The target was an ANTAR domain-containing protein from an unclassified Mycobacterium, possibly just one domain of it. Its site was a mostly helical surface with adjoining loops, and the binder was a nanobody.

The target sequence: MDGDARMLDRAEGVLIALRRCTIEAAFGEIVAASKRHRIPTLRIASALVALVQGAPPDDDATAAARYEWGTLLESLPVSSERVTPS

The starting nanobody: QVQLVESGGGLVQAGGSLRLSCAASGRTFSIVIMGWFRQAPGKERESVAAIKWSTGVTHYADSVKGRFTISRDNSKNTVYLQMNSLKPEDTAVYYCAAETPDSTGLGDGYDYWGQGTQVTVSS

The predicted pose of the binder on its target:
């Protein structure tokens, strides 16, 4: 119950950090992405979190997340094989 | 499962206001997001507003920002849509929808839908 809802919270936190936006803006962005791709909000949120970690599954939610946030994630100073050494 | 029942629709003149209600019953503890959608004749159903169940964080379509307000009454498991400054283009059937952790992607990403309530805005 709480564990599934936590993926939305994690995705919001990712967007807040990357865009330096409000939680309302982060939530709205994820919901809008869900509507554009007709994928549940929790699934697309989970896909964003998986993309950030570098281990996404090969599914429609991942493809949608790449469409929405792929460029944003490529602007980060992270290696392709591991978490940054910051 | 979750059952959703909308109410509060009707006929109103342009510039007027209406308040829609959506009562949730059943496994309401599993709801993550509630949303309002609308569908005008001959048009695709569109998102109007959404509210995160646990925190009350909201999101609005650009076409309704500043005019519509989504809110939640936790004690009644009810979501509201306050619609102000109504325009003829707001005429549509309004649907309440819910997303749970078990959502499968049916119904525009929402698995639970009400039957809809008609809102008609005359000039």

Numbering runs sequentially along each chain, not by an antibody scheme. All structures were predicted, and every outcome came from comparing computed interfaces rather than from measurement. Each round edited the best design so far, which we'll call the reference.

## Round 1: Ile33Thr

Taken on its own, Ile33Thr in CDR1 was predicted to disfavor binding. Isoleucine had rested against the target's Leu8, Phe27 and Thr41, whereas threonine reached only Phe27. A smaller, more polar side chain probably covered this hydrophobic patch less well, so isoleucine stayed.

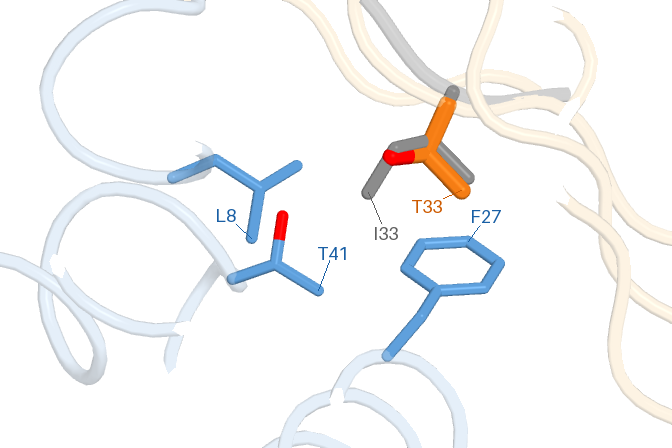
Ile33Thr beside target Leu8, Phe27 and Thr41, with the old side chain gray, the new one orange and target residues blue. These views use one predicted model apiece and draw its polar contacts as dashes; the description keeps to bonds found in a majority of the models.

## Round 2: His59Leu and Gly109Val

His59Leu in CDR2 with Gly109Val in CDR3, versus the reference: about equivalent in predicted binding. Leucine kept histidine's contacts with target Phe27 and Gly28 and added Val31, while valine met target Arg38. But the binder's Phe37 and Ala50 lost their contacts. Gains and losses may have cancelled, and neither edit was kept.

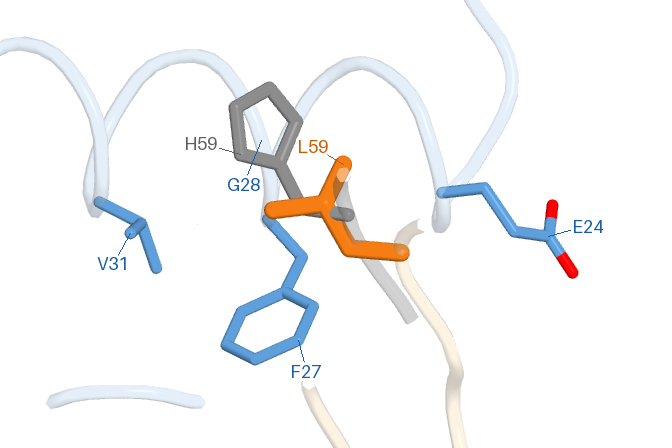
His59Leu with target Glu24, Phe27, Gly28 and Val31.

## Round 3: Lys52Asn and Glu99Leu

With Lys52Asn in CDR2 and Glu99Leu in CDR3, the binder's engagement was expected to be severely impaired. Lysine had formed salt bridges with target Asp9 and Glu12, and glutamate had hydrogen-bonded to target Thr41 and the Leu42 backbone. Without these charged side chains, the binder could not be placed reliably. Either loss could have been responsible, and both edits were dropped.

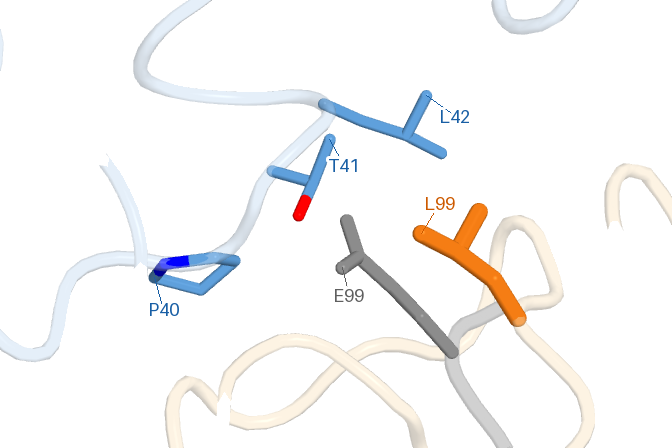
Glu99Leu with target Pro40, Thr41 and Leu42.

## Round 4: Val57Tyr

By the model's reckoning, the Val57Tyr variant, edited in CDR2, was a stronger binder than the reference. Tyrosine touched the same target residues as valine: Ile23, Glu24 and Phe27. Next door, binder Thr58 gained hydrogen bonds to Glu24, though some nearby packing was lost. The broad ring may have covered this surface better and settled the loop against it. This became the reference.

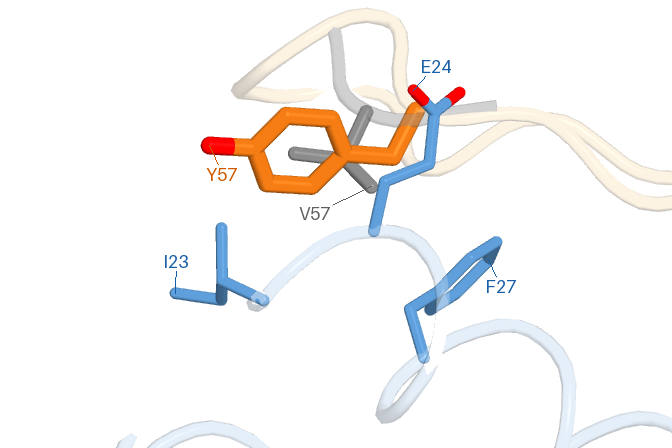
Val57Tyr with target Ile23, Glu24 and Phe27.

## Round 5: Leu106Phe and Gly107Glu

Taken together, Leu106Phe and Gly107Glu in CDR3 appeared binding-neutral in the prediction. The old residues had only grazed the target, leucine at Arg43 and glycine around Arg38, and neither replacement found a lasting partner. There was apparently little to lose here, and the reference stood.

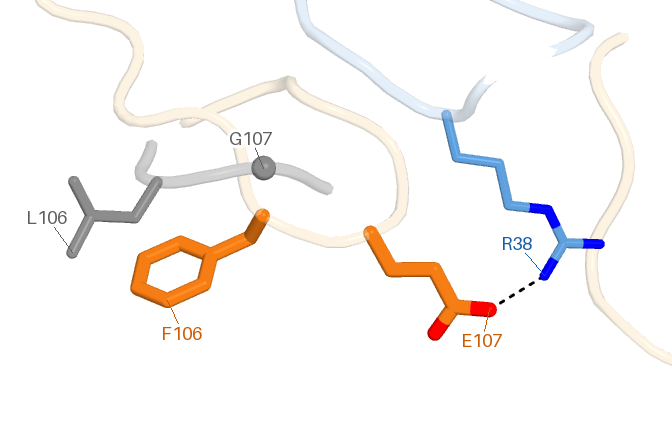
Leu106Phe and Gly107Glu near target Arg38, with the old binder laid onto the new pose.

## Round 6: Glu99Asp and Leu106Asp

Glu99Asp with Leu106Asp, both in CDR3, against the reference: much weaker predicted binding. Asp99 kept a hydrogen bond to the backbone of target Thr41 but lost glutamate's other contacts along Pro40 to Leu42. Asp106 held nothing steadily. Aspartate has glutamate's charge but is one carbon shorter, so lost reach at 99 was a plausible cause. Both edits were discarded.

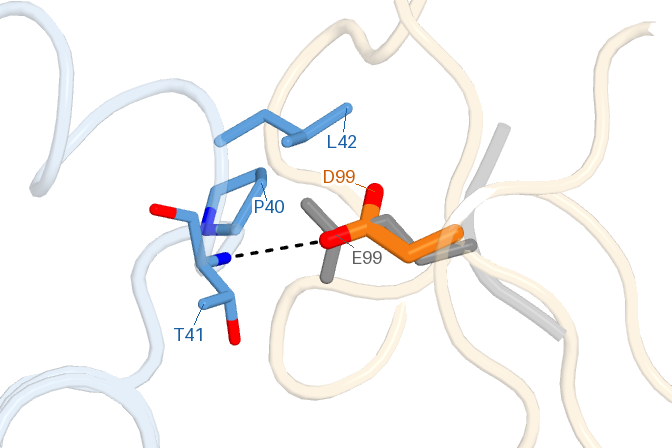
Glu99Asp with target Pro40, Thr41 and Leu42.

## Round 7: His59Arg

If the binder took on His59Arg in CDR2, its engagement was predicted to suffer. Arginine preserved histidine's contacts with target Gly28 and Val31, including a hydrogen bond to the Gly28 backbone, and added Ala32. The contacts did not explain the decline, though a long, charged side chain may suit this nonpolar stretch poorly. Histidine stayed.

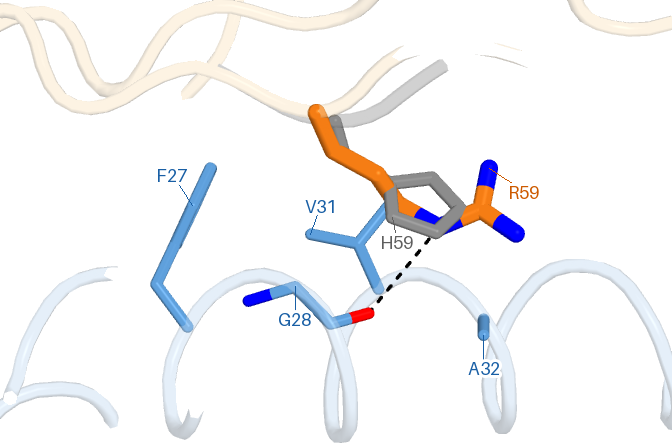
His59Arg with target Phe27, Gly28, Val31 and Ala32.

## Round 8: Glu99Asp and Asp108Gln

The model rated the variant with Glu99Asp and Asp108Gln, both in CDR3, a far weaker binder than the reference. Asp99 now merely brushed target Thr41 and Leu42, and position 108 lost its backbone hydrogen bond with target Arg38. Glu99Asp had now accompanied a large drop with different partners, which pointed to it without isolating it. Neither edit survived.

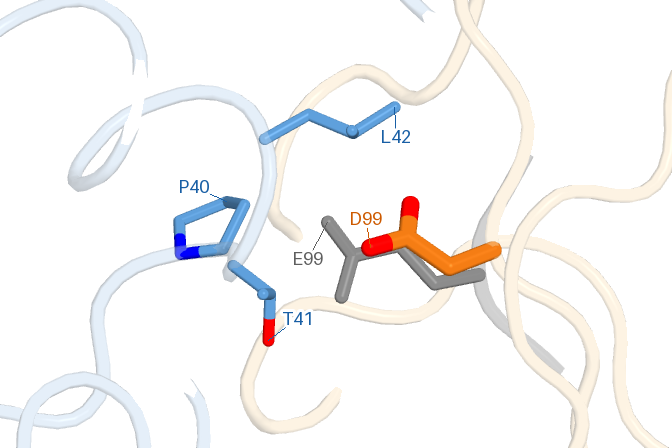
Glu99Asp with target Pro40, Thr41 and Leu42.

## Round 9: Val32Leu and Gly105Asn

As a pair, Val32Leu in CDR1 and Gly105Asn in CDR3 appeared to favor binding in the model. Leucine kept valine's contact with target Leu42 and extended to Leu8. Where glycine had hardly touched, asparagine lay against target Ile39 and hydrogen-bonded to Arg43 and Asp60. Binder Asp108 also gained a salt bridge with target Arg38. The hydrophobic reach, the polar bonds or both could have helped, and the pair entered the reference.

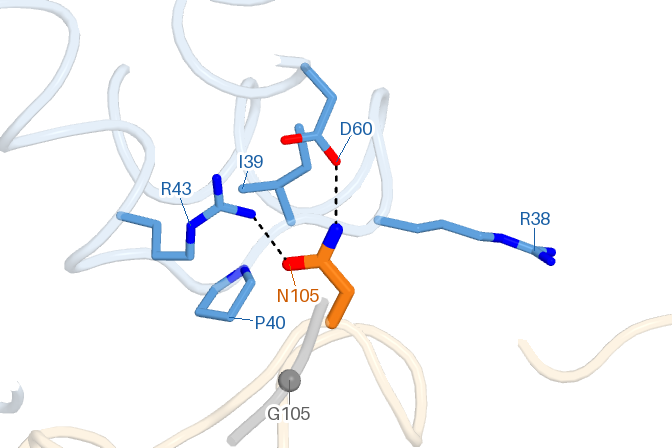
Gly105Asn with target Arg38, Ile39, Pro40, Arg43 and Asp60.

## Round 10: Lys52Tyr

Lys52Tyr in CDR2, compared with the reference: far weaker predicted binding. Tyrosine still lay against target Leu8 and Phe27, but a hydrogen bond to Asp9 replaced the salt bridges with Asp9 and Glu12. A neutral ring was apparently no substitute for lysine's flexible chain and charged tip, so lysine remained.

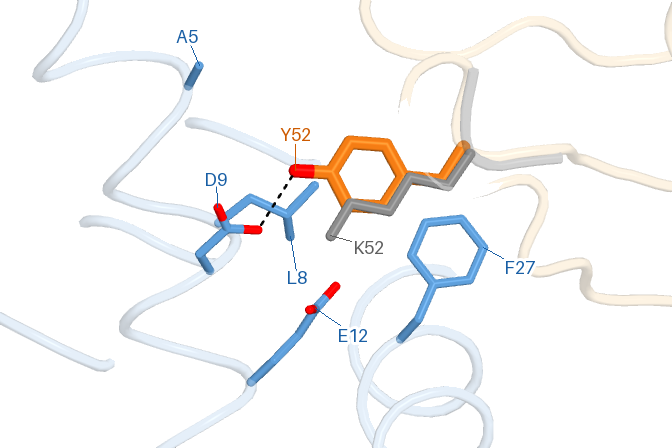
Lys52Tyr with target Ala5, Leu8, Asp9, Glu12 and Phe27.

## Round 11: Gly56Lys

With Gly56Lys in CDR2, engagement was expected to be roughly preserved. Glycine had sat at the fringe of target Glu24, and lysine made no consistent contact. An opposite charge nearby evidently did not guarantee a salt bridge. The reference was unchanged.

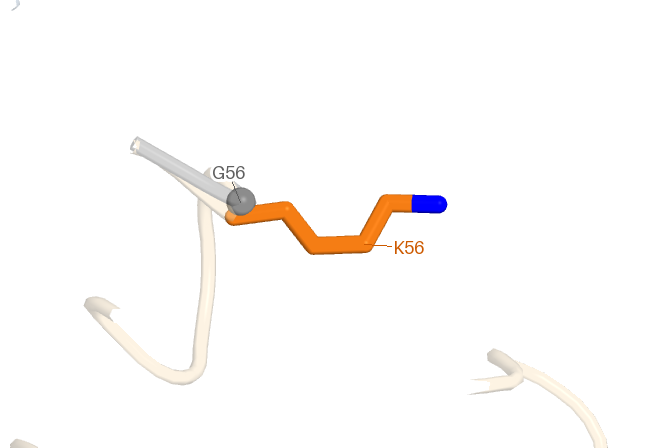
Gly56Lys, with no target residue close enough to be drawn.

## Round 12: Lys52Arg and Gly109Met

By the model's estimate, Lys52Arg in CDR2 with Gly109Met in CDR3 made a much weaker binder. Arginine retained lysine's contacts and added a hydrogen bond to the backbone of target Ala5, while methionine reached target Lys35 and Arg38. However, binder Asn105 lost its bond to target Asp60, and binder Asp108 its salt bridge with Arg38. The added bulk may have displaced CDR3, and both edits were rejected.

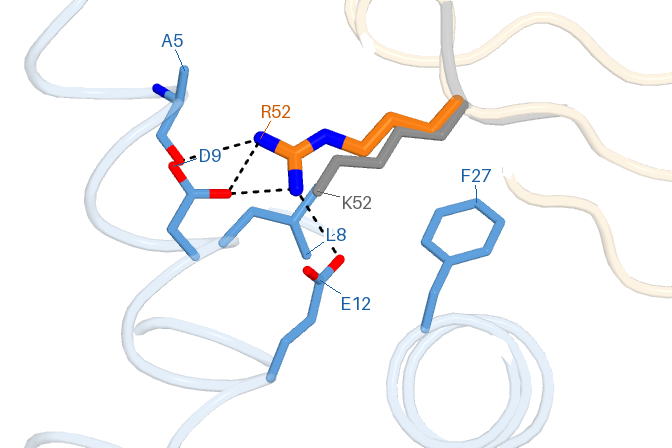
Lys52Arg with target Ala5, Leu8, Asp9, Glu12 and Phe27.

## Round 13: Ser103Asp and Gly109Arg

Together, Ser103Asp and Gly109Arg in CDR3 were predicted to disfavor binding. Aspartate gave up serine's contact with target Pro40, and arginine only skimmed Arg38 and Pro40. Binder Phe37 also lost target Lys35, and binder Asn105 lost target Asp60. Neither new charge found a partner, which may explain the decline. The reference held.

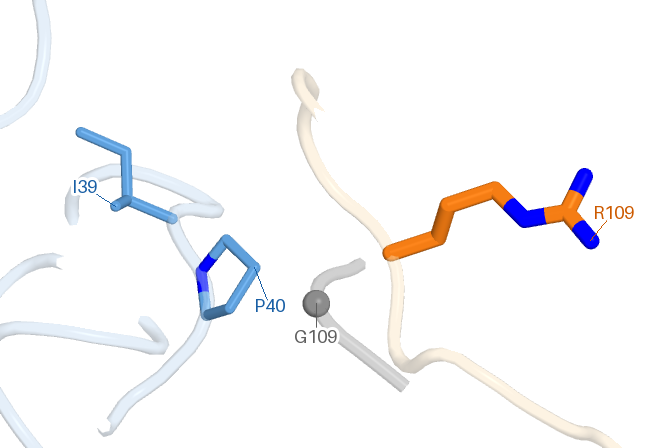
Gly109Arg with target Ile39 and Pro40.

## Round 14: Tyr57Ile and Asn105Trp

Tyr57Ile in CDR2 with Asn105Trp in CDR3, versus the reference: far weaker computed binding. Isoleucine touched the same target residues as tyrosine, but binder Thr58 lost its hydrogen bonds to target Glu24. Tryptophan leaned on target Pro40, abandoning asparagine's bonds to Arg43 and Asp60. Packing probably could not repay these polar losses, and neither edit was retained.

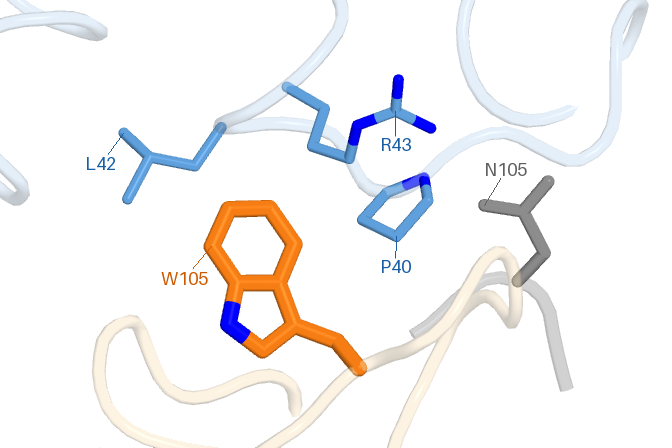
Asn105Trp with target Pro40, Leu42 and Arg43, with the old binder laid onto the new pose.

## Round 15: Asp108Tyr and Tyr110Val

If the binder took on Asp108Tyr and Tyr110Val in CDR3, its engagement was predicted to be enhanced. Position 108 traded its salt bridge with target Arg38 for packing against it, and valine largely withdrew from target Lys35, where tyrosine had rested. Binder Glu99 now formed a salt bridge with Lys35, while releasing Pro40 and Leu42. Binder Asn105 switched its hydrogen bond from target Arg43 to the Arg38 backbone. Perhaps the smaller valine gave Glu99 access to Lys35, though neither edit was tested alone. Both were carried forward.

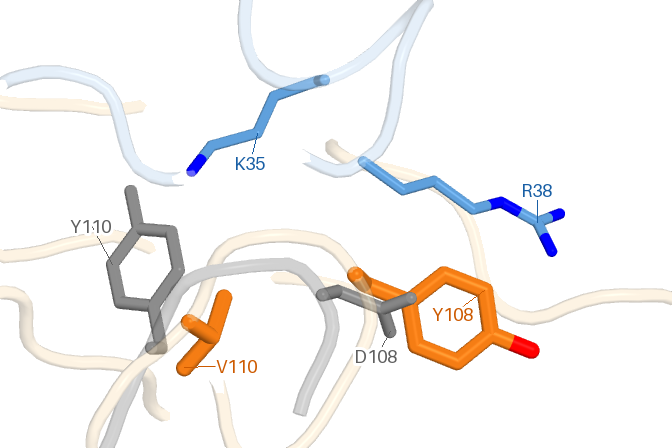
Asp108Tyr and Tyr110Val with target Lys35 and Arg38.

## Round 16: Lys52Arg and Asn105Gly

In the model's view, Lys52Arg in CDR2 with Asn105Gly in CDR3 gave a weaker binder than the reference. Arginine again matched lysine's contacts, but glycine lost asparagine's hold on target Arg38 and Pro40. The binder's Leu32, Pro101 and Ser103 also shed contacts. Removing the asparagine may have loosened CDR3, although arginine could have shared the blame. Both edits were set aside.

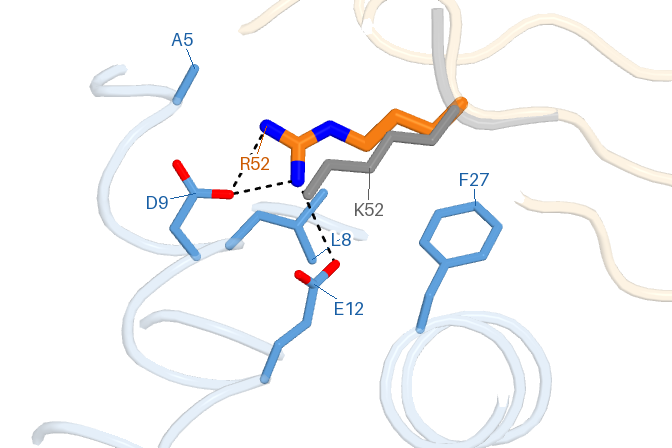
Lys52Arg with target Ala5, Leu8, Asp9, Glu12 and Phe27.

## What the target wants

The best design came from round 15 and carried Val32Leu, Val57Tyr, Gly105Asn, Asp108Tyr and Tyr110Val. Its interface was modelled confidently, and its predicted binding was far better than the starting nanobody's.

The final sequence: QVQLVESGGGLVQAGGSLRLSCAASGRTFSILIMGWFRQAPGKERESVAAIKWSTGYTHYADSVKGRFTISRDNSKNTVYLQMNSLKPEDTAVYYCAAETPDSTNLGYGVDYWGQGTQVTVSS

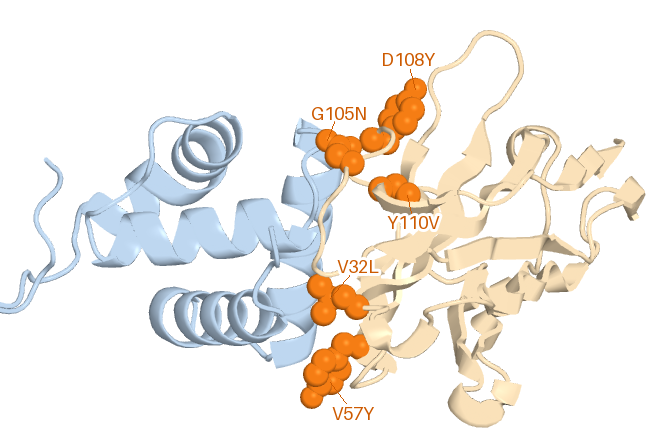
The whole final complex, with the target pale blue, the binder pale orange and side chains that differ from the start as orange spheres.

The predictions favored hydrophobic cover for the target's Leu8, Phe27 and Leu42, supplied by binder Ile33 and Leu32, and an aromatic ring at binder position 57 over target Ile23, Glu24 and Phe27. They favored lysine at binder position 52, facing target Asp9 and Glu12, and full-length glutamate at 99, reaching target Thr41 and Lys35. Near target Arg38, they favored a hydrogen-bonding asparagine at binder position 105 and tyrosine at 108, paired with a small valine at 110. Support for positions 32, 99, 105, 108 and 110 came only from combined edits.

Binder positions 56, 106 and 107 offered little with the residues tried. The predictions argued against threonine at 33, arginine at 59 and tyrosine at 52. Less directly, they cautioned against arginine at 52, a shorter or uncharged side chain at 99, glycine or tryptophan at 105, and long side chains at 109.